The target was a bacterial toxin of the RelE/ParE family, from a type II toxin-antitoxin system.

Target sequence: MPKADPNQRPTAAKHKARRRSYRIELKPSAERDLAGLERRDLLRVARKIDGLADDPRPAGAEKLSGEDDLWRIRAGDFRIIYTIRDDVLLVLVVRVGHRREVYRKR

Starting nanobody, numbered sequentially along the chain: EVQLVESGGGLVQPGGSLRLSCAASRFVLQLHSMYWVRQAPGKGLEWVSEISAFGGDTKYPDSVKGRFTISRDNAKNTLYLQMNSLRPEDTAVYYCAAAYEWGLPHITESDLLYRGQGTLVTVSS

The two are predicted to dock like this:
Amino acid sequence: MPKADPNQRPTAAKHKARRRSYRIELKPSAERDLAGLERRDLLRVARKIDGLADDPRPAGAEKLSGEDDLWRIRAGDFRIIYTIRDDVLLVLVVRVGHRREVYRKR
Amino acid sequence: EVQLVESGGGLVQPGGSLRLSCAASRFVLQLHSMYWVRQAPGKGLEWVSEISAFGGDTKYPDSVKGRFTISRDNAKNTLYLQMNSLRPEDTAVYYCAAAYEWGLPHITESDLLYRGQGTLVTVSS
């Protein structure tokens, strides 16, 4: 066997699979924001959030000025605000908001 | 890339119990409607449980209601299926899956966003 061993799951082989990915956590504020979304919007936003595990700084991501470690990406009319902790491979989603959330809040 | 890895299958006698697990990576389980689906030999895909995003509302077909329980541990990003009072007709490969929509009474392969490789459950004397 080329390189099978018990700790390397290489028989399970991670050929092209990334060995590093970021863990994604949601702050309670983001959980509330997300729970309020209509189903199709949630799916669109969720796909963007999931993608941060593979690449926390995708094309279109913007580092917010004046804030330490805050980043923003867009999913349609929604903005996802998050932080990146490279030292522990963590993405923490802080807020999710519609561009016109003032008009949607009652 | 998303990975869903099922485990916990095996051979069990009728009336027995098994607990299946599905570990997710690069995929936040809480954000998705999640399913356990199964495929018996020579048969199509059949859903056996559904849990909603966030809330944890659950649904089961009559064939397993009262015997199977789906649950999710958000901290571990892991989905579970507790199967009790197992019957020979429960023999199948069980898959953990995410679907595009909640509340699909007739789930097919095209409804699935992601699916694991499956774990075999055999219920036999």
């Amino acid at each position: 066997m080329p390189k099978a061993d018990p700790n390397q799951r290489p028989t399970a082989a991670k050929h092209k699979a990334r060995r590093r990915s970021y863990r994604i956590e949601l702050k309670p504020s983001a959980e509330r924001d997300l729970a309020g979304l209509e189903r199709r919007d949630l799916l669109r936003v969720a796909r963007k959030i999931d993608g941060l595990a593979d690449d926390p700084r995708p094309a279109g991501a913007e580092k917010l000025s004046g804030e330490d470690d805050l980043w923003r990406i867009r999913a349609g009319d929604f903005r996802i605000i998050y932080t990146i902790r490279d030292d522990v491979l963590l993405v923490l989603v802080v807020r999710v908001g519609h561009r016109r959330e003032v008009y949607r809040k009652r | 890339e998303v990975q869903l890895v099922e485990s916990g299958g095996g051979l069990v006698q009728p009336g027995g119990s098994l607990r299946l697990s599905c570990a997710a990576s690069r995929f936040v389980l809480q954000l998705h409607s999640m399913y356990w689906v199964r495929q018996a030999p020579g048969k199509g895909l059949e859903w056996v449980s559904e849990i909603s995003a966030f809330g944890g509302d659950t649904k089961y077909p009559d064939s397993v209601k009262g015997r199977f329980t789906i649950s999710r541990d958000n901290a571990k990003n892991t989905l579970y299926l507790q199967m009790n009072s197992l019957r020979p007709e429960d023999t199948a490969v069980y898959y953990c899956a995410a679907a595009y929509e909640w509340g699909l009474p007739h789930i097919t392969e095209s409804d699935l966003l992601y699916r694991g490789q499956g774990t075999l459950v055999t219920v036999s004397s």

The structures and binding effects described here, however plausible, were computed rather than measured.

The first variant was V28L/H32Y/Y100D/W102D. In the binder's CDR1 loop, Val28 had rested against target Ile24, and both its backbone and His32 had hydrogen-bonded to target Asp50. In CDR3, Tyr100 had leaned on target Arg47 and Trp102 on target Arg39. With these substitutions, the binder was predicted to bind less readily. No reliable complex emerged, so no single change could be blamed, and the starting design remained the template for further substitutions.

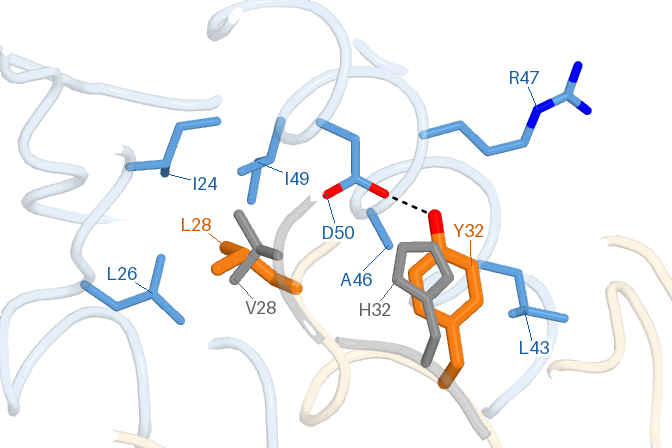
Binder substitutions H32Y and V28L near target Ile24, Ala46 and Asp50, with old side chains gray, new ones orange and target residues blue. In every panel, a dashed line is a polar contact in that particular model; the text follows the consensus of the predictions, so the two can differ.

F27L/Y100P replaced binder Phe27, which only grazed target Asp50, and Tyr100, which lay against target Arg47. The predicted effect on binding, judged against the template, was an improvement, and this variant became the template. Leu27 still grazed Asp50, while Pro100 just reached target Leu43. The binder shifted, suggesting that smaller side chains or a stiffer CDR3 let it settle better.

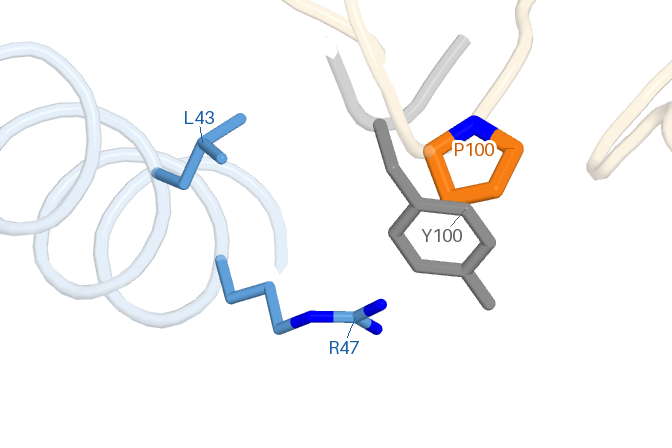
Binder substitution Y100P beside target Leu43 and Arg47.

A53L enlarged a CDR2 alanine that had lightly touched target Leu42. Under this variant, interaction with the target was predicted to be disfavoured. The binder could not be placed with confidence; perhaps a long, branched side chain needed more room than this position offered.

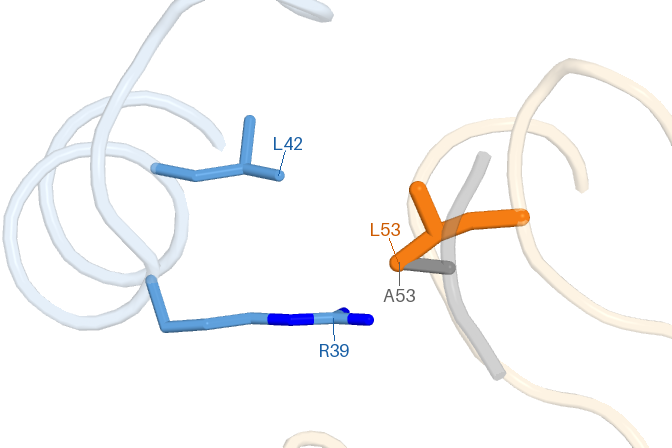
Binder substitution A53L near target Arg39 and Leu42.

L31H/S33D/A53L/E101D altered all three binding loops. Binder Leu31 had nestled against target Ala46 and Ile49, Ser33 had no steady partner, and Ala53 and Glu101 had brushed target Leu42 and Arg39, respectively. The binder was now expected to bind much less readily. No dependable pose was found, but putting polar histidine on a hydrophobic patch plausibly added to the cost of A53L.

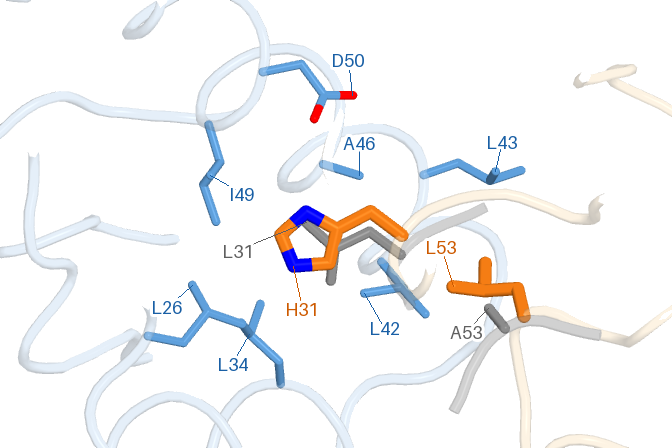
Binder substitutions L31H and A53L, laid onto the template's pose, near target Leu42, Ala46 and Ile49.

F54Y added a hydroxyl to the CDR2 phenylalanine that covered target Leu34, Ala35 and Leu42. Its computed effect on binding was a reduction. The pose shifted, and Tyr54 lay against target Glu31 and Leu34, giving up Ala35 and Leu42. This nonpolar patch probably offered little to repay the hydroxyl for leaving water.

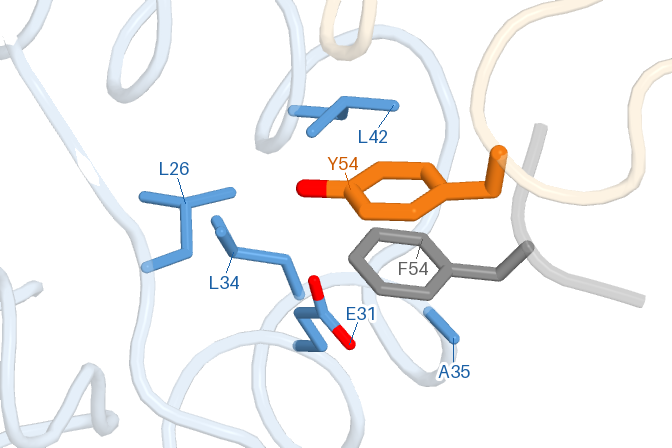
Binder substitution F54Y among target Glu31, Leu34, Ala35 and Leu42.

F54Y/P100E repeated that change at the nonpolar patch and also replaced binder Pro100, which skimmed target Leu43. Interaction was predicted to be strongly disfavoured, and the modelled placement was uncertain. Since the loss exceeded that from F54Y alone, glutamate probably added a penalty, whether through its charge or by loosening the loop.

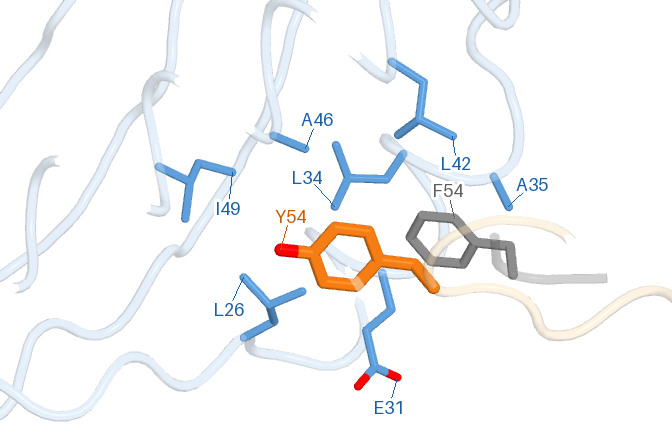
Binder substitution F54Y with target Leu26, Leu34, Ala35 and Leu42.

F54L exchanged the binder's aromatic ring over target Leu34, Ala35 and Leu42 for a smaller aliphatic side chain. The binder was predicted to bind more readily, and the substitution was carried forward. Leu54 kept those partners, although binder Arg26 lost its contact with target Ala53. Leucine apparently fitted the patch better while preserving its hydrophobic character.

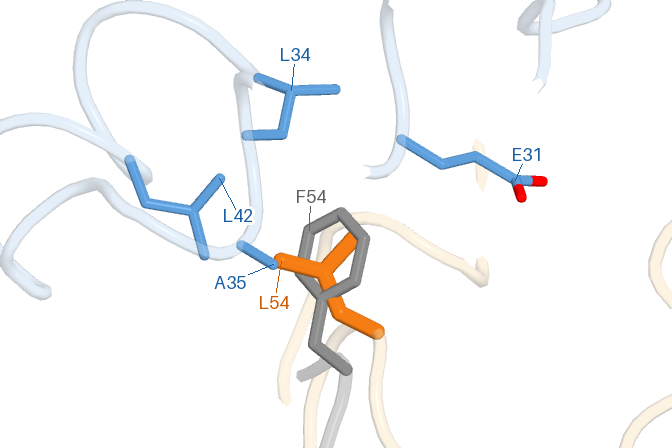
Binder substitution F54L against target Leu34, Ala35 and Leu42.

L27R/P100Y changed binder Leu27, at the fringe of target Asp50, and Pro100, whose backbone in this template hydrogen-bonded to target Arg39. The predicted effect on binding was a large reduction. Arginine might have paired with Asp50, but without a trustworthy complex the contacts could not explain the result.

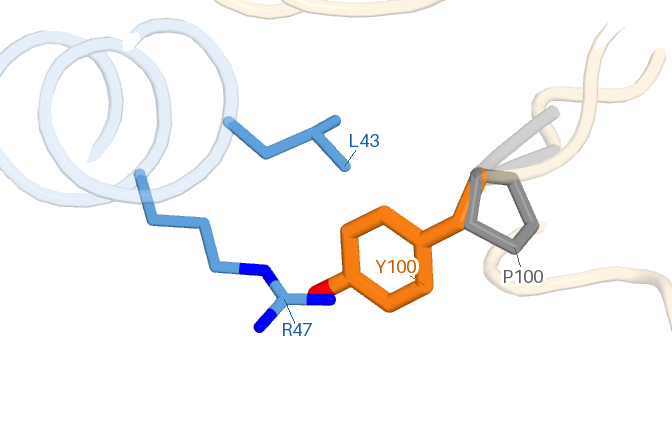
Binder substitution P100Y, laid onto the template's pose, beside target Leu43 and Arg47.

L31S/P100M/E101D/L113E replaced binder Leu31, seated on target Ala46 and Ile49, and three CDR3 residues. Pro100 had bonded to target Arg39, Glu101 had brushed it, and Leu113 had grazed target Arg47. Under this variant, interaction was expected to be heavily disfavoured. No clear binding mode emerged. Small, polar serine could hardly cover the patch as leucine had, which was one possible cause among several.

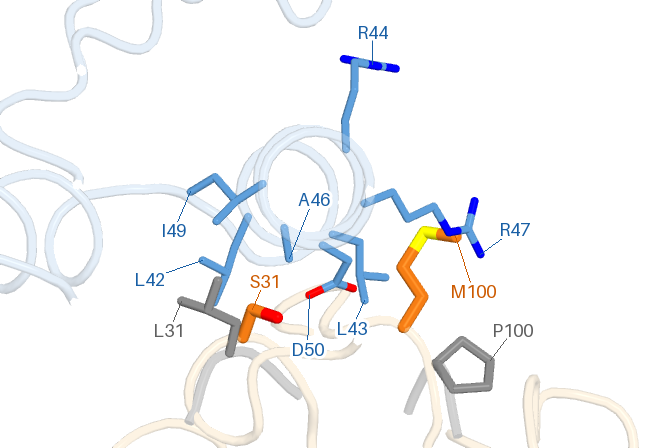
Binder substitutions L31S and P100M, laid onto the template's pose, near target Leu43, Ala46 and Ile49.

Q30L removed the CDR1 glutamine that hydrogen-bonded to target Glu31. The binder was predicted to bind far less readily. It adopted a different pose, with Leu30 against target Leu42 and Leu43. The polar bond had probably helped to orient the loop, and new hydrophobic contacts elsewhere did not compensate.

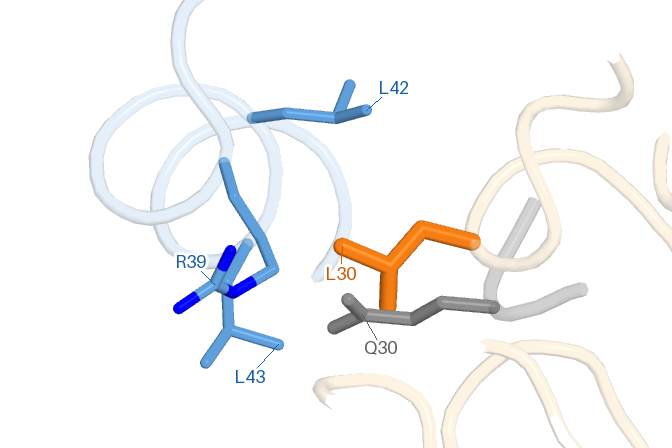
Binder substitution Q30L near target Arg39, Leu42 and Leu43, with the template laid onto the variant's pose.

S33K put lysine in place of a CDR1 serine that now just reached target Arg39. Judged against the template, the computed effect on binding was a steep reduction. The pose was unresolved, but a long, positive side chain beside an arginine could have caused both crowding and repulsion.

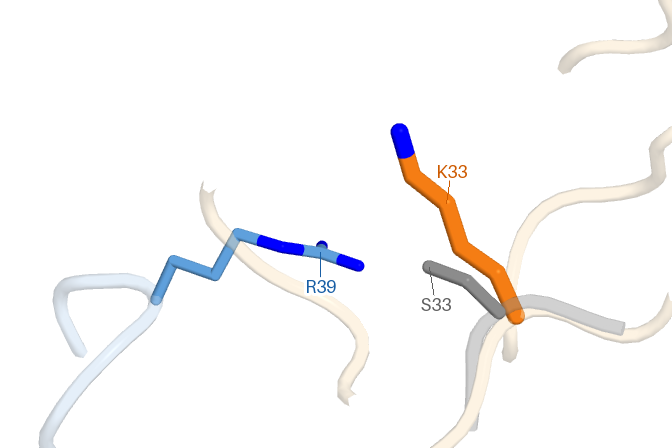
Binder substitution S33K, laid onto the template's pose, beside target Arg39.

L31V/H32F/P100D/E101K changed binder Leu31, on target Ala46 and Ile49; His32, bonded to target Asp50; and Pro100 and Glu101, both at target Arg39. Interaction was predicted to be strongly disfavoured, with no convincing placement. Valine's shorter reach, phenylalanine's lack of a side-chain hydrogen-bond donor and lysine's positive charge could each have contributed.

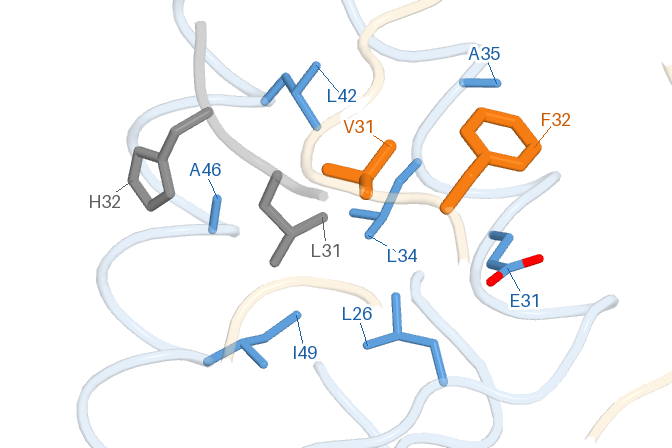
Binder substitutions L31V and H32F with target Leu34, Leu42, Ala46 and Ile49.

R26I replaced the CDR1 arginine that lay against target Asp54 and formed a salt bridge with it. The binder was expected to bind much less readily. Although no reliable structure resulted, isoleucine could not have kept that charge pair, so this lone substitution suggested that the bridge was an important anchor.

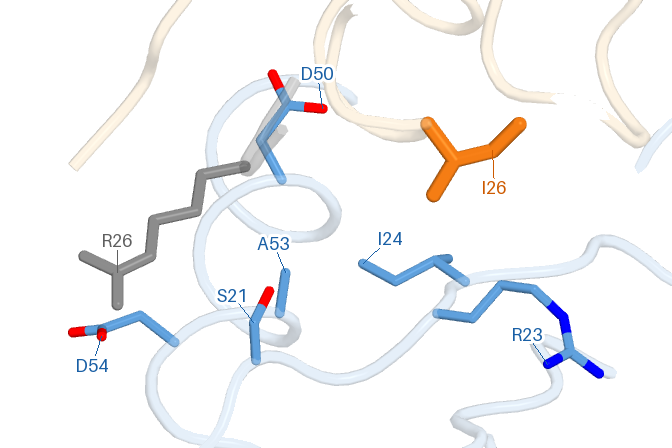
Binder substitution R26I, laid onto the template's pose, near target Ser21, Ala53 and Asp54.

V28Y enlarged the binder valine that touched target Ile24 and bonded through its backbone to target Asp50. The predicted effect on binding was a large reduction. The new contacts were uncertain, but tyrosine was probably too bulky to fit while the backbone stayed close to Asp50.

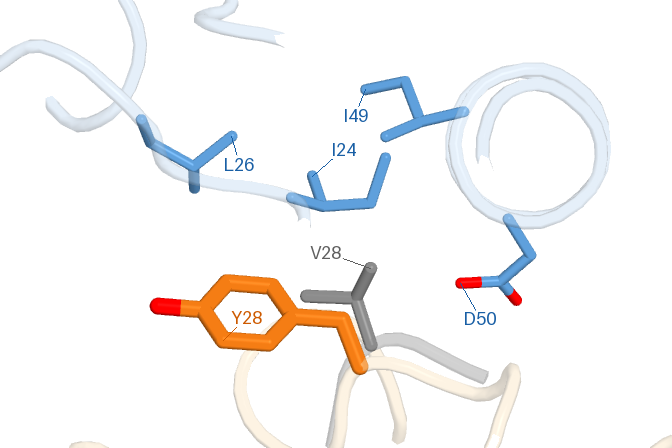
Binder substitution V28Y near target Ile24, Leu26, Ile49 and Asp50.

H32Y/P100D replaced binder His32, which pressed against and hydrogen-bonded to target Asp50, and Pro100, whose backbone bonded to target Arg39. Under this variant, interaction was computed to be heavily disfavoured. Yet Tyr32 kept a hydrogen bond to Asp50 and also met target Leu43 and Ala46, while Asp100 formed a salt bridge with Arg39. These attractive-looking contacts did not explain the loss.

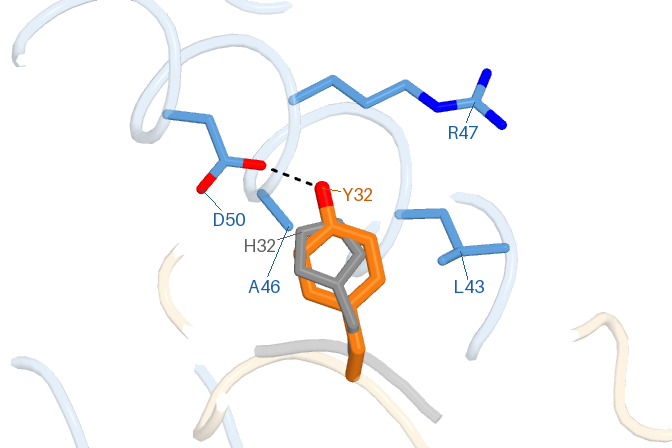
Binder substitution H32Y beside target Leu43, Ala46 and Asp50.

A53P/P100Y/G103D/P105E spanned CDR2 and CDR3. Binder Ala53 had skimmed target Leu42 and Pro100 had bonded to target Arg39, whereas Gly103 and Pro105 had no lasting contacts. The binder was predicted to bind more readily, and all four substitutions entered the template.

Pro53 now sat against Leu42, which binder Leu54 gave up. Asp103 formed a salt bridge with Arg39, and the backbone of binder Trp102 gained a hydrogen bond to the same arginine. Tyr100 only grazed target Leu43, and Glu105 had no steady partner. Better charge pairing and compact packing were plausible reasons, though no substitution could be credited alone.

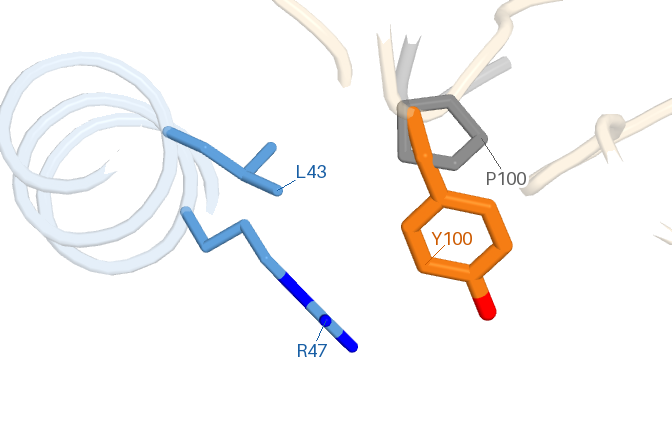
Binder substitution P100Y near target Leu43 and Arg47.

H32G/Y100M removed the binder histidine bonded to target Asp50 and replaced the tyrosine at the edge of target Leu43. Against the new template, the predicted effect on binding was a sharp reduction. No pose was well supported. Losing the histidine's bond and making CDR1 more flexible seemed likely causes, although methionine could also have contributed.

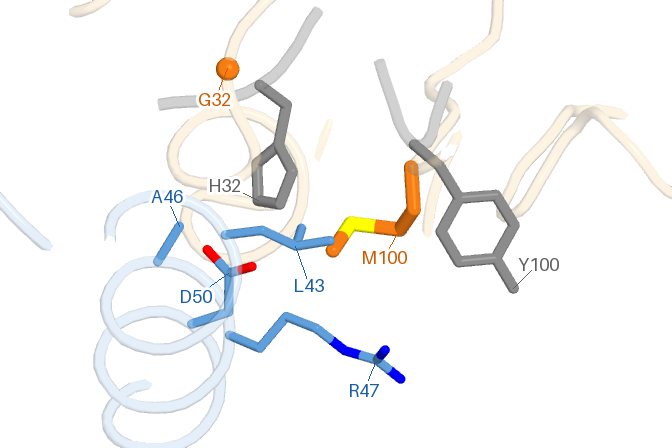
Binder substitutions H32G and Y100M, laid onto the template's pose, near target Leu43, Arg47 and Asp50.

L27F/W102D changed binder Leu27, in faint contact with target Asp50, and Trp102, which lay along target Arg39 and bonded to it through the backbone. Interaction was predicted to be disfavoured. Phe27 remained peripheral, Asp102 formed a salt bridge with Arg39, and binder Pro53 and Leu54 gained contacts with target Arg39 and Leu42, respectively. However, binder Glu101 lost its own bridge to Arg39, Gln30 its bond to target Glu31, and His32 its packing against Asp50. The variant seemed to trade one salt bridge for another while sacrificing tryptophan's broad surface.

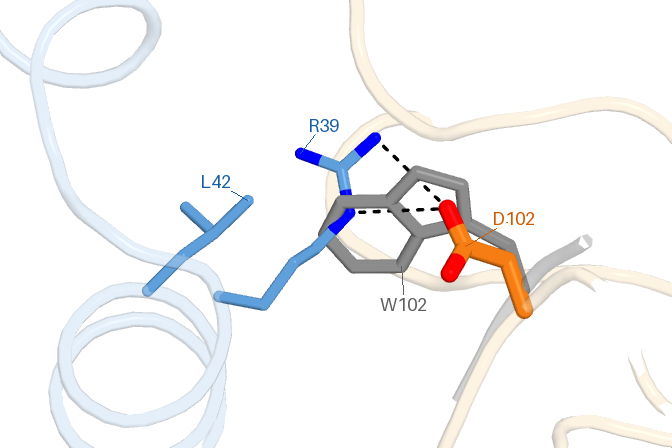
Binder substitution W102D beside target Arg39 and Leu42.

H106E replaced a CDR3 histidine that had no steady contact with the target. The binder was predicted to bind more readily, and the substitution was kept. Glu106 had no steady partner either, so direct contacts did not explain the gain. Longer-range attraction to the arginine-rich target was one possibility.

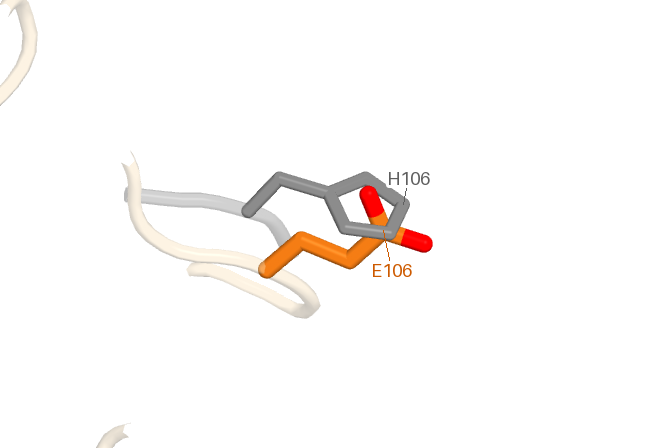
Binder substitution H106E, with no target residue close enough to be drawn.

The best design overall carried F27L/A53P/F54L/G103D/P105E/H106E, with position 100 back at tyrosine. It was predicted to bind far better than the starting nanobody, and its interface was modelled with confidence.

Final sequence: EVQLVESGGGLVQPGGSLRLSCAASRLVLQLHSMYWVRQAPGKGLEWVSEISPLGGDTKYPDSVKGRFTISRDNAKNTLYLQMNSLRPEDTAVYYCAAAYEWDLEEITESDLLYRGQGTLVTVSS

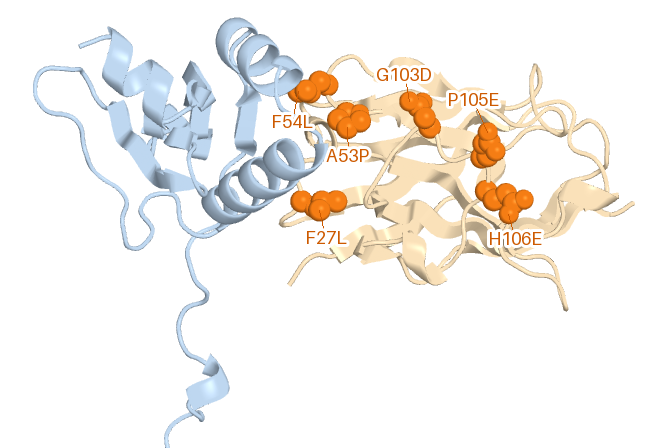
The whole final complex, with the target pale blue, the binder pale orange and side chains that differ from the start as orange spheres.

Taken together, the predictions favoured a binder whose CDR1 matched both the acidic and the hydrophobic parts of the site. Arg26 paired with target Asp54, while Gln30 and His32 supplied hydrogen bonds to target Glu31 and Asp50. Among them, a small Val28 met target Ile24, and Leu31 covered target Leu26, Ala46 and Ile49. In CDR2, the preference was for a compact residue at 53, beside target Leu42, and leucine at 54, over target Leu34 and Ala35. In CDR3, the favoured arrangement surrounded target Arg39 with Glu101, Trp102 and Asp103, with further negative charge nearby at 106.

The predictions argued against bulky side chains at binder positions 28 and 53, hydrophobic replacements at 26 and 30, tyrosine at 54 and lysine at 33. Every variant that replaced binder Leu31, His32 or Trp102 also fared worse, though always alongside other substitutions. Negative charge was not favoured everywhere in CDR3: variants with an acid at 100 or 102 all lost predicted binding, and the best design kept aromatic residues at both.